# Shaping a minibinder against holo-[acyl-carrier-protein] synthase

Let's begin with a binder of 77 residues, folded into three helices. It lays its first helix along a largely hydrophobic surface of the target, while its second helix reaches a neighbouring loop. That target is bacterial holo-[acyl-carrier-protein] synthase. All the structures and binding effects we discuss are predictions, and none is an experimental measurement.

The target: MPNSFMILGIGIDLIETARVAEKLGRSPGLRAKVFSPAEIAYCERMADPAQHFAGRFAAKEALLKALGFGLNGYLDLCDATVENNELGAPFFNFAGELKNIVAERGVARIHLSITHIQLAASAVVILEG

The starting design: GVPPYILEKYARFFAIMFAFYGFDPDEEYDEGETDDERFEREARESAREFYESNFPEYADNEEDFEYFARVALDVLQ

The predicted pose of the binder on its target:
Amino acid sequence: MPNSFMILGIGIDLIETARVAEKLGRSPGLRAKVFSPAEIAYCERMADPAQHFAGRFAAKEALLKALGFGLNGYLDLCDATVENNELGAPFFNFAGELKNIVAERGVARIHLSITHIQLAASAVVILEG
Amino acid sequence: GVPPYILEKYARFFAIMFAFYGFDPDEEYDEGETDDERFEREARESAREFYESNFPEYADNEEDFEYFARVALDVLQ
């Protein structure tokens, strides 16, 4: 048999950069509830941190949509850390219960892409099993 | 009822999602309503929908819902 795969889920998200910046600036501690320490350190090194925070938030939202987390369930969003490989491409590193949830759904690969412009960020997630 | 620590986890998740996506700045205000009052009213309405979706067996348990909503509103403030 050739290698076969099934798309188990697709999620996309788009969010205004200013909205993310406003919420993170107004709510002390919200940043740590959404982003891991590694994500915060990465985004703060960038020339425009707001675009990168927005991109990572969109990635987590796209992941939730791909997993089917609409009105049911919860996740600790900081457990879905977005990291960059040596070529700069983003990927997820999972911790906590999210690691088990992903495995239990039969997900073998996760594809993540993030883009942003000054005004907005977007991400797409494809779950392959 | 639902164990309090479970209500807390769901309420915090709800609050984060509502903070980033749930508020519609174009909706009309009730007469005399401040921005903060409108935000709280909309958050509580959405919280009930989320609560009932996740805990349908306890949908009419007002004590559990009020605890859920208090935790969520505390996160939002």

On the binder's first helix, Phe13 rests against target Leu64, Tyr74 and Leu75, Ile16 meets target Lys33 and Val34, and Phe20 nestles among target Ile15, Leu24, Phe57 and their neighbours. On the second, Ser53 and Asn54 hydrogen-bond to the target loop around Asn72. Each design changes the binder and is compared with the best design so far.

## 1. Phe50 to Ile

We first change Phe50 to Ile, on helix 2, which is predicted to be neutral. The phenylalanine only grazes target Leu71 and Gly73. Isoleucine packs against that leucine, but binder Asn54 loses its hydrogen bond to the leucine's backbone, so gains and losses may cancel. We keep the starting design.

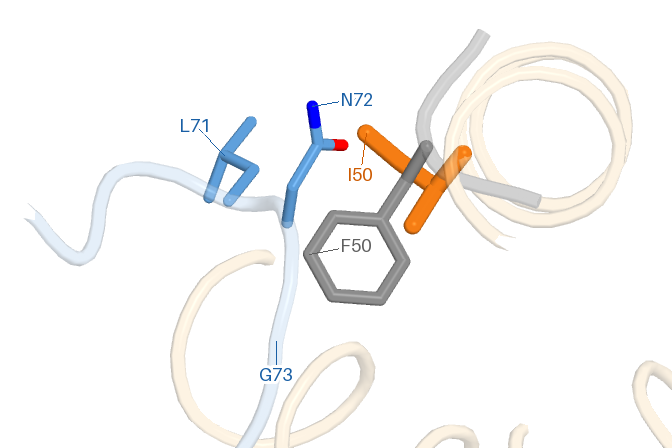
Phe50 to Ile, with the old side chain gray, the new one orange, and target Leu71, Asn72 and Gly73 blue. Here and below, any dashes link polar atoms that lie close in one sampled model; a bond that most other predictions lack is treated as absent in the text.

## 2. Tyr21 to Lys, Ser53 to Asn

Changing Tyr21 to Lys and Ser53 to Asn leaves computed binding about level. On helix 1, a hydrogen bond to target Asp13 becomes a salt bridge, but the new positive charge lies near target Lys65. Binder positions 53 and 54 also lose their hydrogen bonds to the target loop. It looks like an even trade, and neither change is kept.

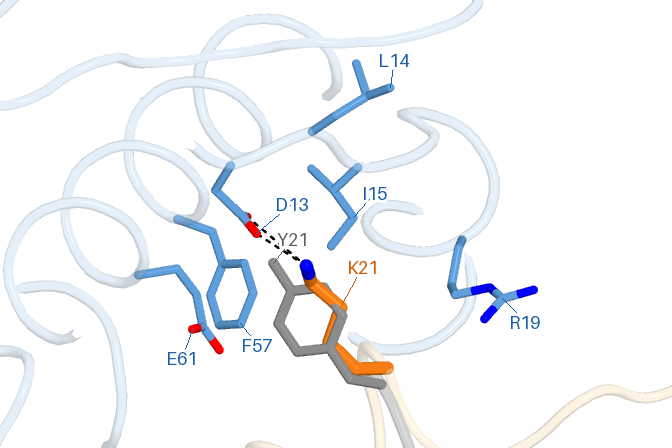
Tyr21 to Lys beside target Asp13, Ile15, Phe57 and Glu61.

## 3. Ile16 to Met

Ile16 to Met underperforms in silico. Isoleucine sits against target Lys33 and Val34, whereas with methionine the binder cannot be placed reliably. Both are hydrophobic, so the site may prefer isoleucine's compact, branched shape.

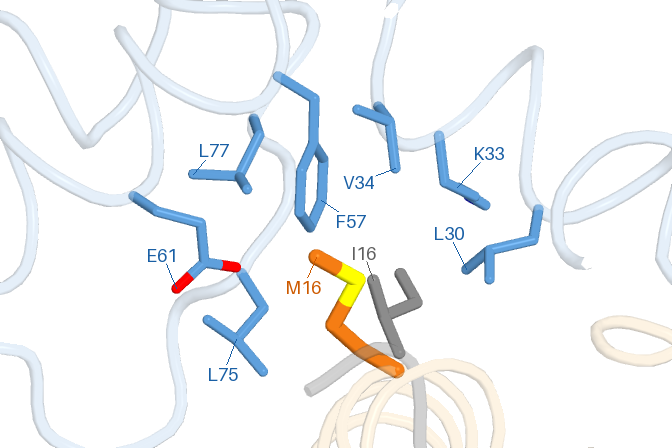
Ile16 to Met among target Leu30, Lys33, Val34 and Leu77.

## 4. Phe20 to Thr

With Phe20 to Thr, computed binding goes down. The ring touches target Ile15, Val20, Lys23, Leu24, Leu30 and Phe57. The variant has no dependable docked structure, but a small, polar threonine would presumably leave much of that oily pocket empty.

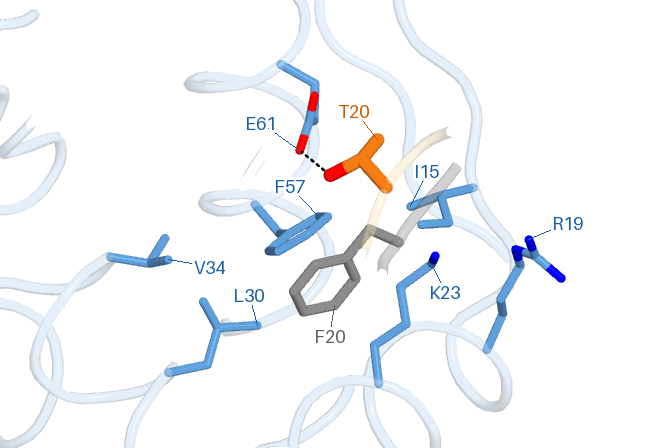
Phe20 to Thr among target Ile15, Lys23, Leu30 and Phe57.

## 5. Phe13 to Val

Phe13 to Val is predicted to be deleterious. The binder's placement becomes uncertain, so we can only infer why: valine is probably too short to span target Leu64, Tyr74 and Leu75 as the ring does.

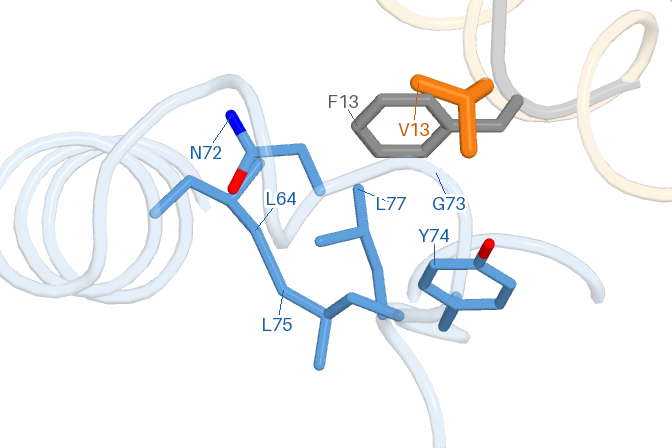
Phe13 to Val near target Leu64, Tyr74 and Leu75.

## 6. Ala19 to Phe

Ala19 to Phe, on helix 1, performs about the same in silico. Alanine just brushes target Lys23, while phenylalanine lies against target Lys23, Ser27 and Leu30 and adds a backbone hydrogen bond to the lysine. Notice that extra contact need not mean better predicted binding. We stay with the starting design.

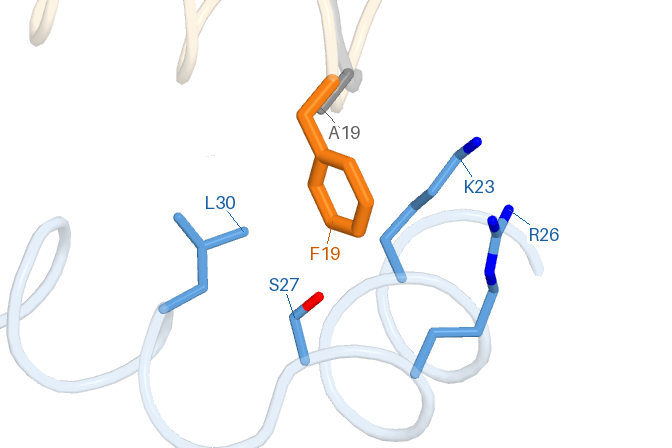
Ala19 to Phe alongside target Lys23, Arg26, Ser27 and Leu30.

## 7. Ile16 to Leu, Phe20 to Leu

Together, Ile16 to Leu and Phe20 to Leu lower computed binding. Both positions remain hydrophobic, yet no clear binding arrangement emerges. Shape may matter against target Val34 and Phe57, though we cannot divide the blame between the changes.

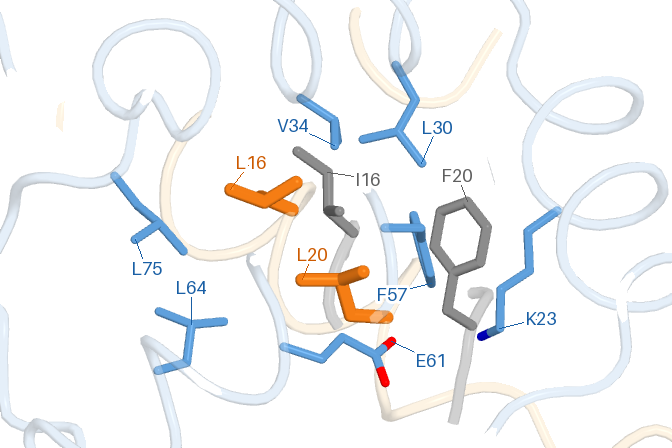
Ile16 to Leu and Phe20 to Leu with target Lys23, Leu30, Val34 and Phe57.

## 8. Phe13 to Val, Phe50 to Trp

Now Phe13 to Val comes with Phe50 to Trp, and the design underperforms in silico. There is no trustworthy structure to inspect. Valine is already unfavorable alone, and a larger ring near the target loop apparently cannot compensate.

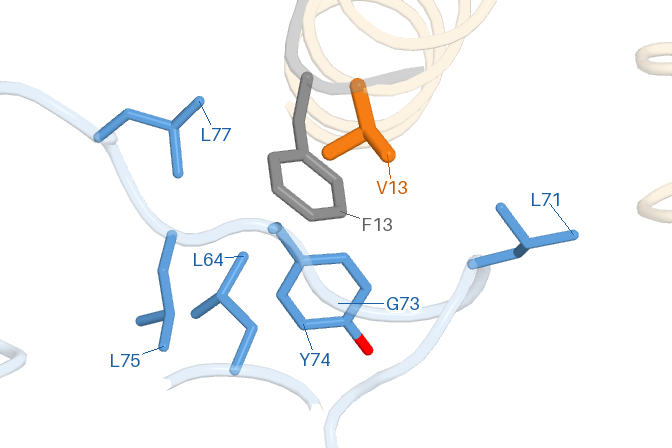
Phe13 to Val with target Leu64, Leu71, Tyr74 and Leu75.

## 9. Ser53 to Val

Ser53 to Val is predicted to be neutral. Serine's hydrogen bonds to target Asn72 and the backbone of target Leu71 give way to hydrophobic contact with that leucine. Either chemistry seems acceptable here, and the starting design remains the best design so far.

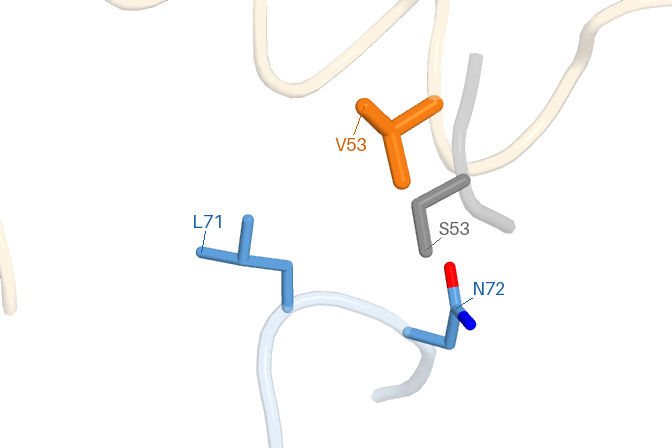
Ser53 to Val next to target Leu71 and Asn72.

## 10. Phe13 to Leu, Val75 to Asp

When we change Phe13 to Leu and Val75 to Asp, computed binding falls, and the docking is uncertain. The first change removes the ring beside target Tyr74, and the second puts a charge where helix 3 leans on target Lys33. Either could be responsible.

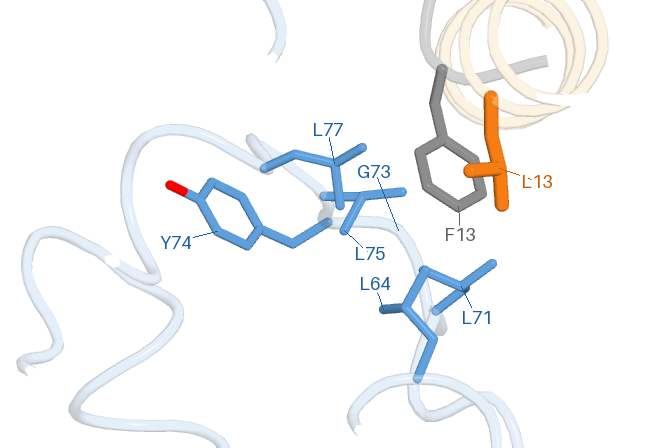
Phe13 to Leu near target Leu64, Tyr74 and Leu75.

## 11. Arg12 to Ile

With Arg12 to Ile, computed binding goes up sharply. The arginine, on helix 1, has no lasting contact with the target, whereas isoleucine packs against target Lys33. Lysine has a hydrocarbon stem and a positive tip, so a hydrophobic neighbour plausibly suits it better than another positive charge. Elsewhere, binder Asp36 gains a salt bridge to target Arg26. We carry Ile12 forward.

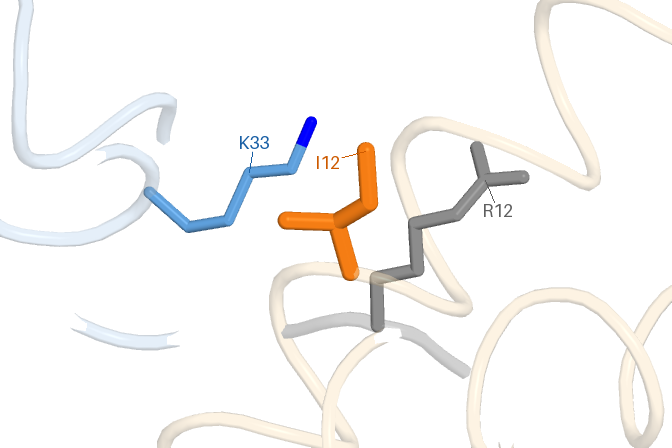
Arg12 to Ile beside target Lys33.

## 12. Lys9 to Gly, Phe13 to Leu, Gln77 to Arg

The combination of Lys9 to Gly, Phe13 to Leu and Gln77 to Arg is predicted to be strongly deleterious. No reliable complex emerges, and each change is a suspect. Glycine cannot make lysine's salt bridge to target Asp76 and may loosen helix 1. Leucine lacks the ring that meets target Tyr74, and the new arginine could repel target Arg26.

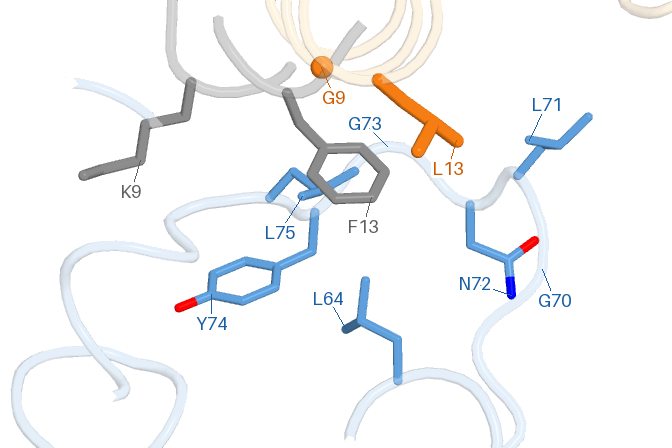
Lys9 to Gly and Phe13 to Leu with target Leu64, Gly73, Tyr74 and Leu75.

## 13. Ile16 to Trp, Phe23 to Leu, Gln77 to Glu

Changing Ile16 to Trp, Phe23 to Leu and Gln77 to Glu sends computed binding far down. Beforehand, Ile16 fits against target Leu30, Lys33, Val34 and Leu77, while the other two positions make little or no contact. Crowding by tryptophan is plausible, but with combined changes and an unresolved placement, it remains a guess.

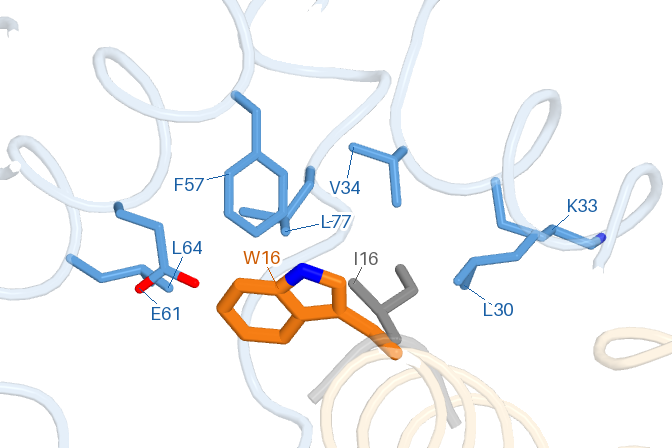
Ile16 to Trp among target Leu30, Lys33, Val34 and Leu77.

## 14. Phe23 to Tyr, Asp35 to Glu

Phe23 to Tyr with Asp35 to Glu outperforms the best design so far in silico. Neither original residue holds a contact with the target. The tyrosine, in a binder loop, skims target Lys23 and Arg26, and the glutamate, on helix 2, just reaches the same arginine. Such faint contacts do not really explain the gain. Both changes go forward.

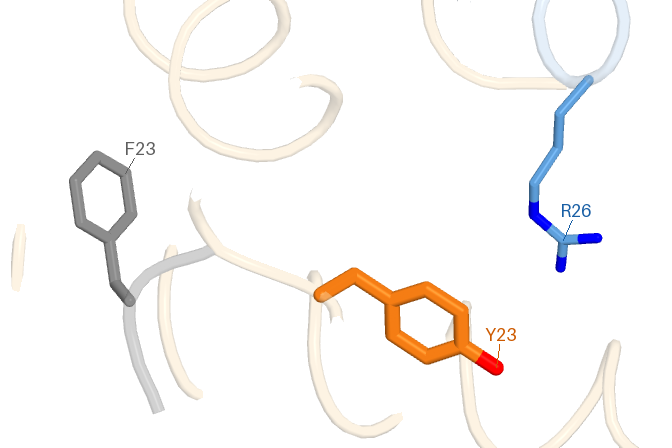
Phe23 to Tyr near target Arg26, with the old binder laid onto the new pose.

## 15. Ala19 to Leu, Phe50 to Tyr, Asn54 to Gln

Next come Ala19 to Leu, Phe50 to Tyr and Asn54 to Gln, a set predicted to be beneficial. Where alanine rests on target Leu30, leucine also covers target Lys23 and Ser27. Tyrosine adds a hydrogen bond to the backbone of target Gly73, and the longer glutamine adds bonds to target Asn72 and the backbone of target Leu71.

In exchange, binder Phe20 loses contact with target Leu30, and binder Ser53 its bond to target Asn72. We keep all three changes, though this design alone cannot apportion the credit.

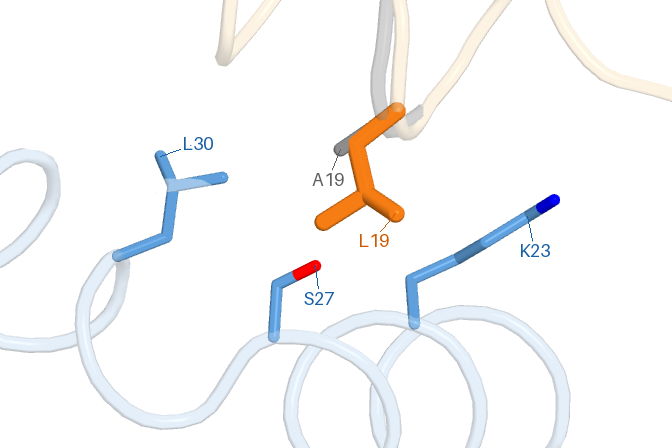
Ala19 to Leu alongside target Lys23, Ser27 and Leu30.

## 16. Tyr23 to Trp, Asp36 to Tyr, Gln77 to Asp

With Tyr23 to Trp, Asp36 to Tyr and Gln77 to Asp, computed binding goes down. Binder position 36 loses its salt bridge to target Arg26, and position 23 its backbone hydrogen bond to target Lys23. The binder's last residue is marginal before and after, so those lost polar contacts are the likelier cause.

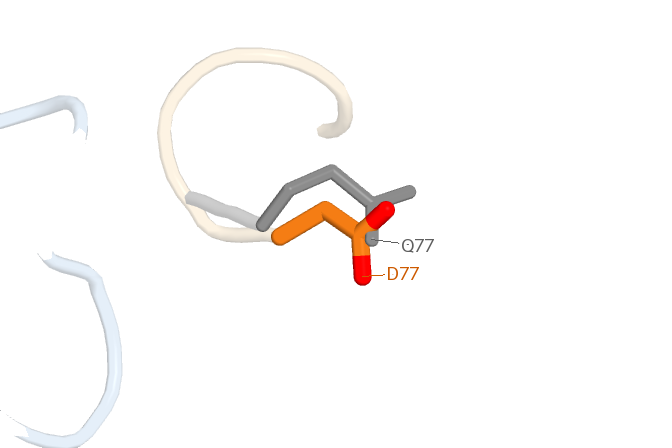
Gln77 to Asp, with no target residue close enough to be drawn.

## 17. Tyr10 to Leu

Tyr10 to Leu underperforms in silico by a wide margin. The tyrosine, on helix 1, lies against target Gly73 and Tyr74, while leucine hardly reaches that loop. Binder Tyr50 and Gln54 both lose their hydrogen bonds to target Gly73, and binder Tyr21 loses one to target Glu61. This suggests that the ring helps hold the wider interface in register.

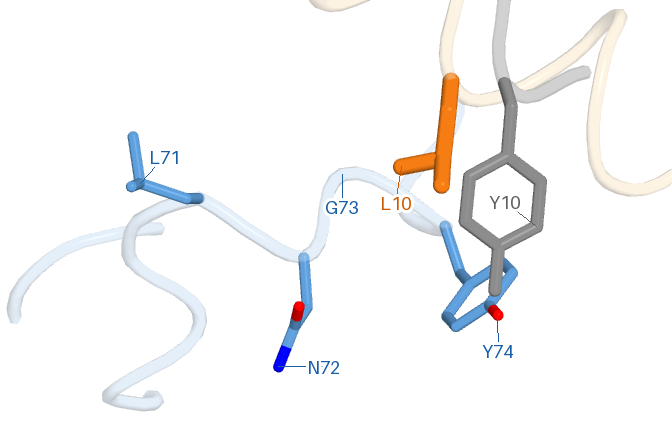
Tyr10 to Leu beside target Leu71, Asn72, Gly73 and Tyr74.

## 18. Leu19 to Ala, Gln54 to Asn, Asn61 to Asp

Leu19 to Ala, Gln54 to Asn and Asn61 to Asp are together predicted to be neutral. The two reversions give up contacts with target Lys23, Ser27 and Leu71, while binder Ser53 regains its bond to target Asn72. Binder position 61 has no steady contact either way. Since Tyr50 remains, it probably supplies much of design 15's gain, although Asp61 clouds the comparison. These changes are not kept.

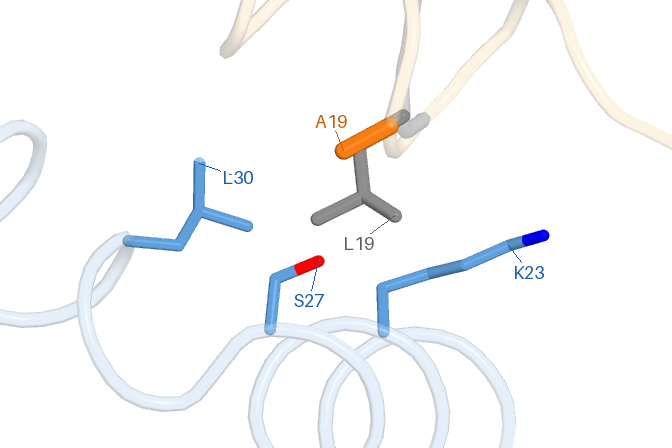
Leu19 to Ala alongside target Lys23, Ser27 and Leu30.

## What this target wants

The best design overall is design 15, which far outperforms the start in silico and has a confidently predicted interface. It carries Arg12 to Ile, Ala19 to Leu, Phe23 to Tyr, Asp35 to Glu, Phe50 to Tyr and Asn54 to Gln.

Its sequence: GVPPYILEKYAIFFAIMFLFYGYDPDEEYDEGETEDERFEREARESAREYYESQFPEYADNEEDFEYFARVALDVLQ

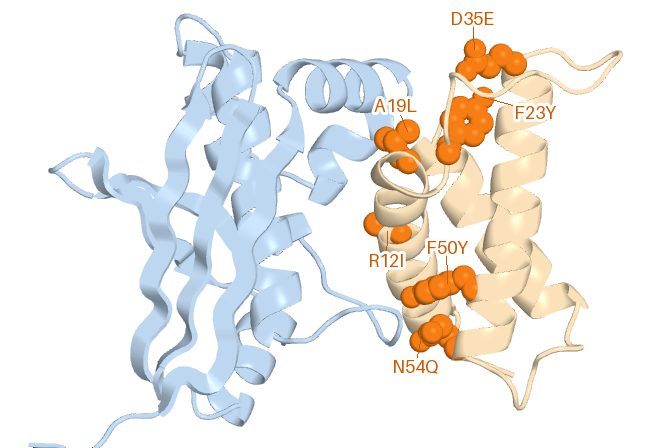
The final complex, with the target pale blue, the binder pale orange, and side chains that differ from the start as orange spheres.

So what should we take away? The predictions favor a binder whose first helix presents aromatic rings at Tyr10, Phe13 and Phe20 and a branched isoleucine at position 16. They also favor hydrophobic Ile12 over arginine beside target Lys33, the clearest gain from a single change.

Around that core, they appear to favor Tyr50 bonding to the backbone of target Gly73, Asp36 pairing with target Arg26, and Tyr23 together with Glu35, though this evidence comes from combined changes. Binder positions 19 and 53 are more permissive.

To preserve predicted binding, avoid shrinking the core rings or assuming that one hydrophobic side chain can stand in for another, and be wary of giving up the salt bridge to target Arg26.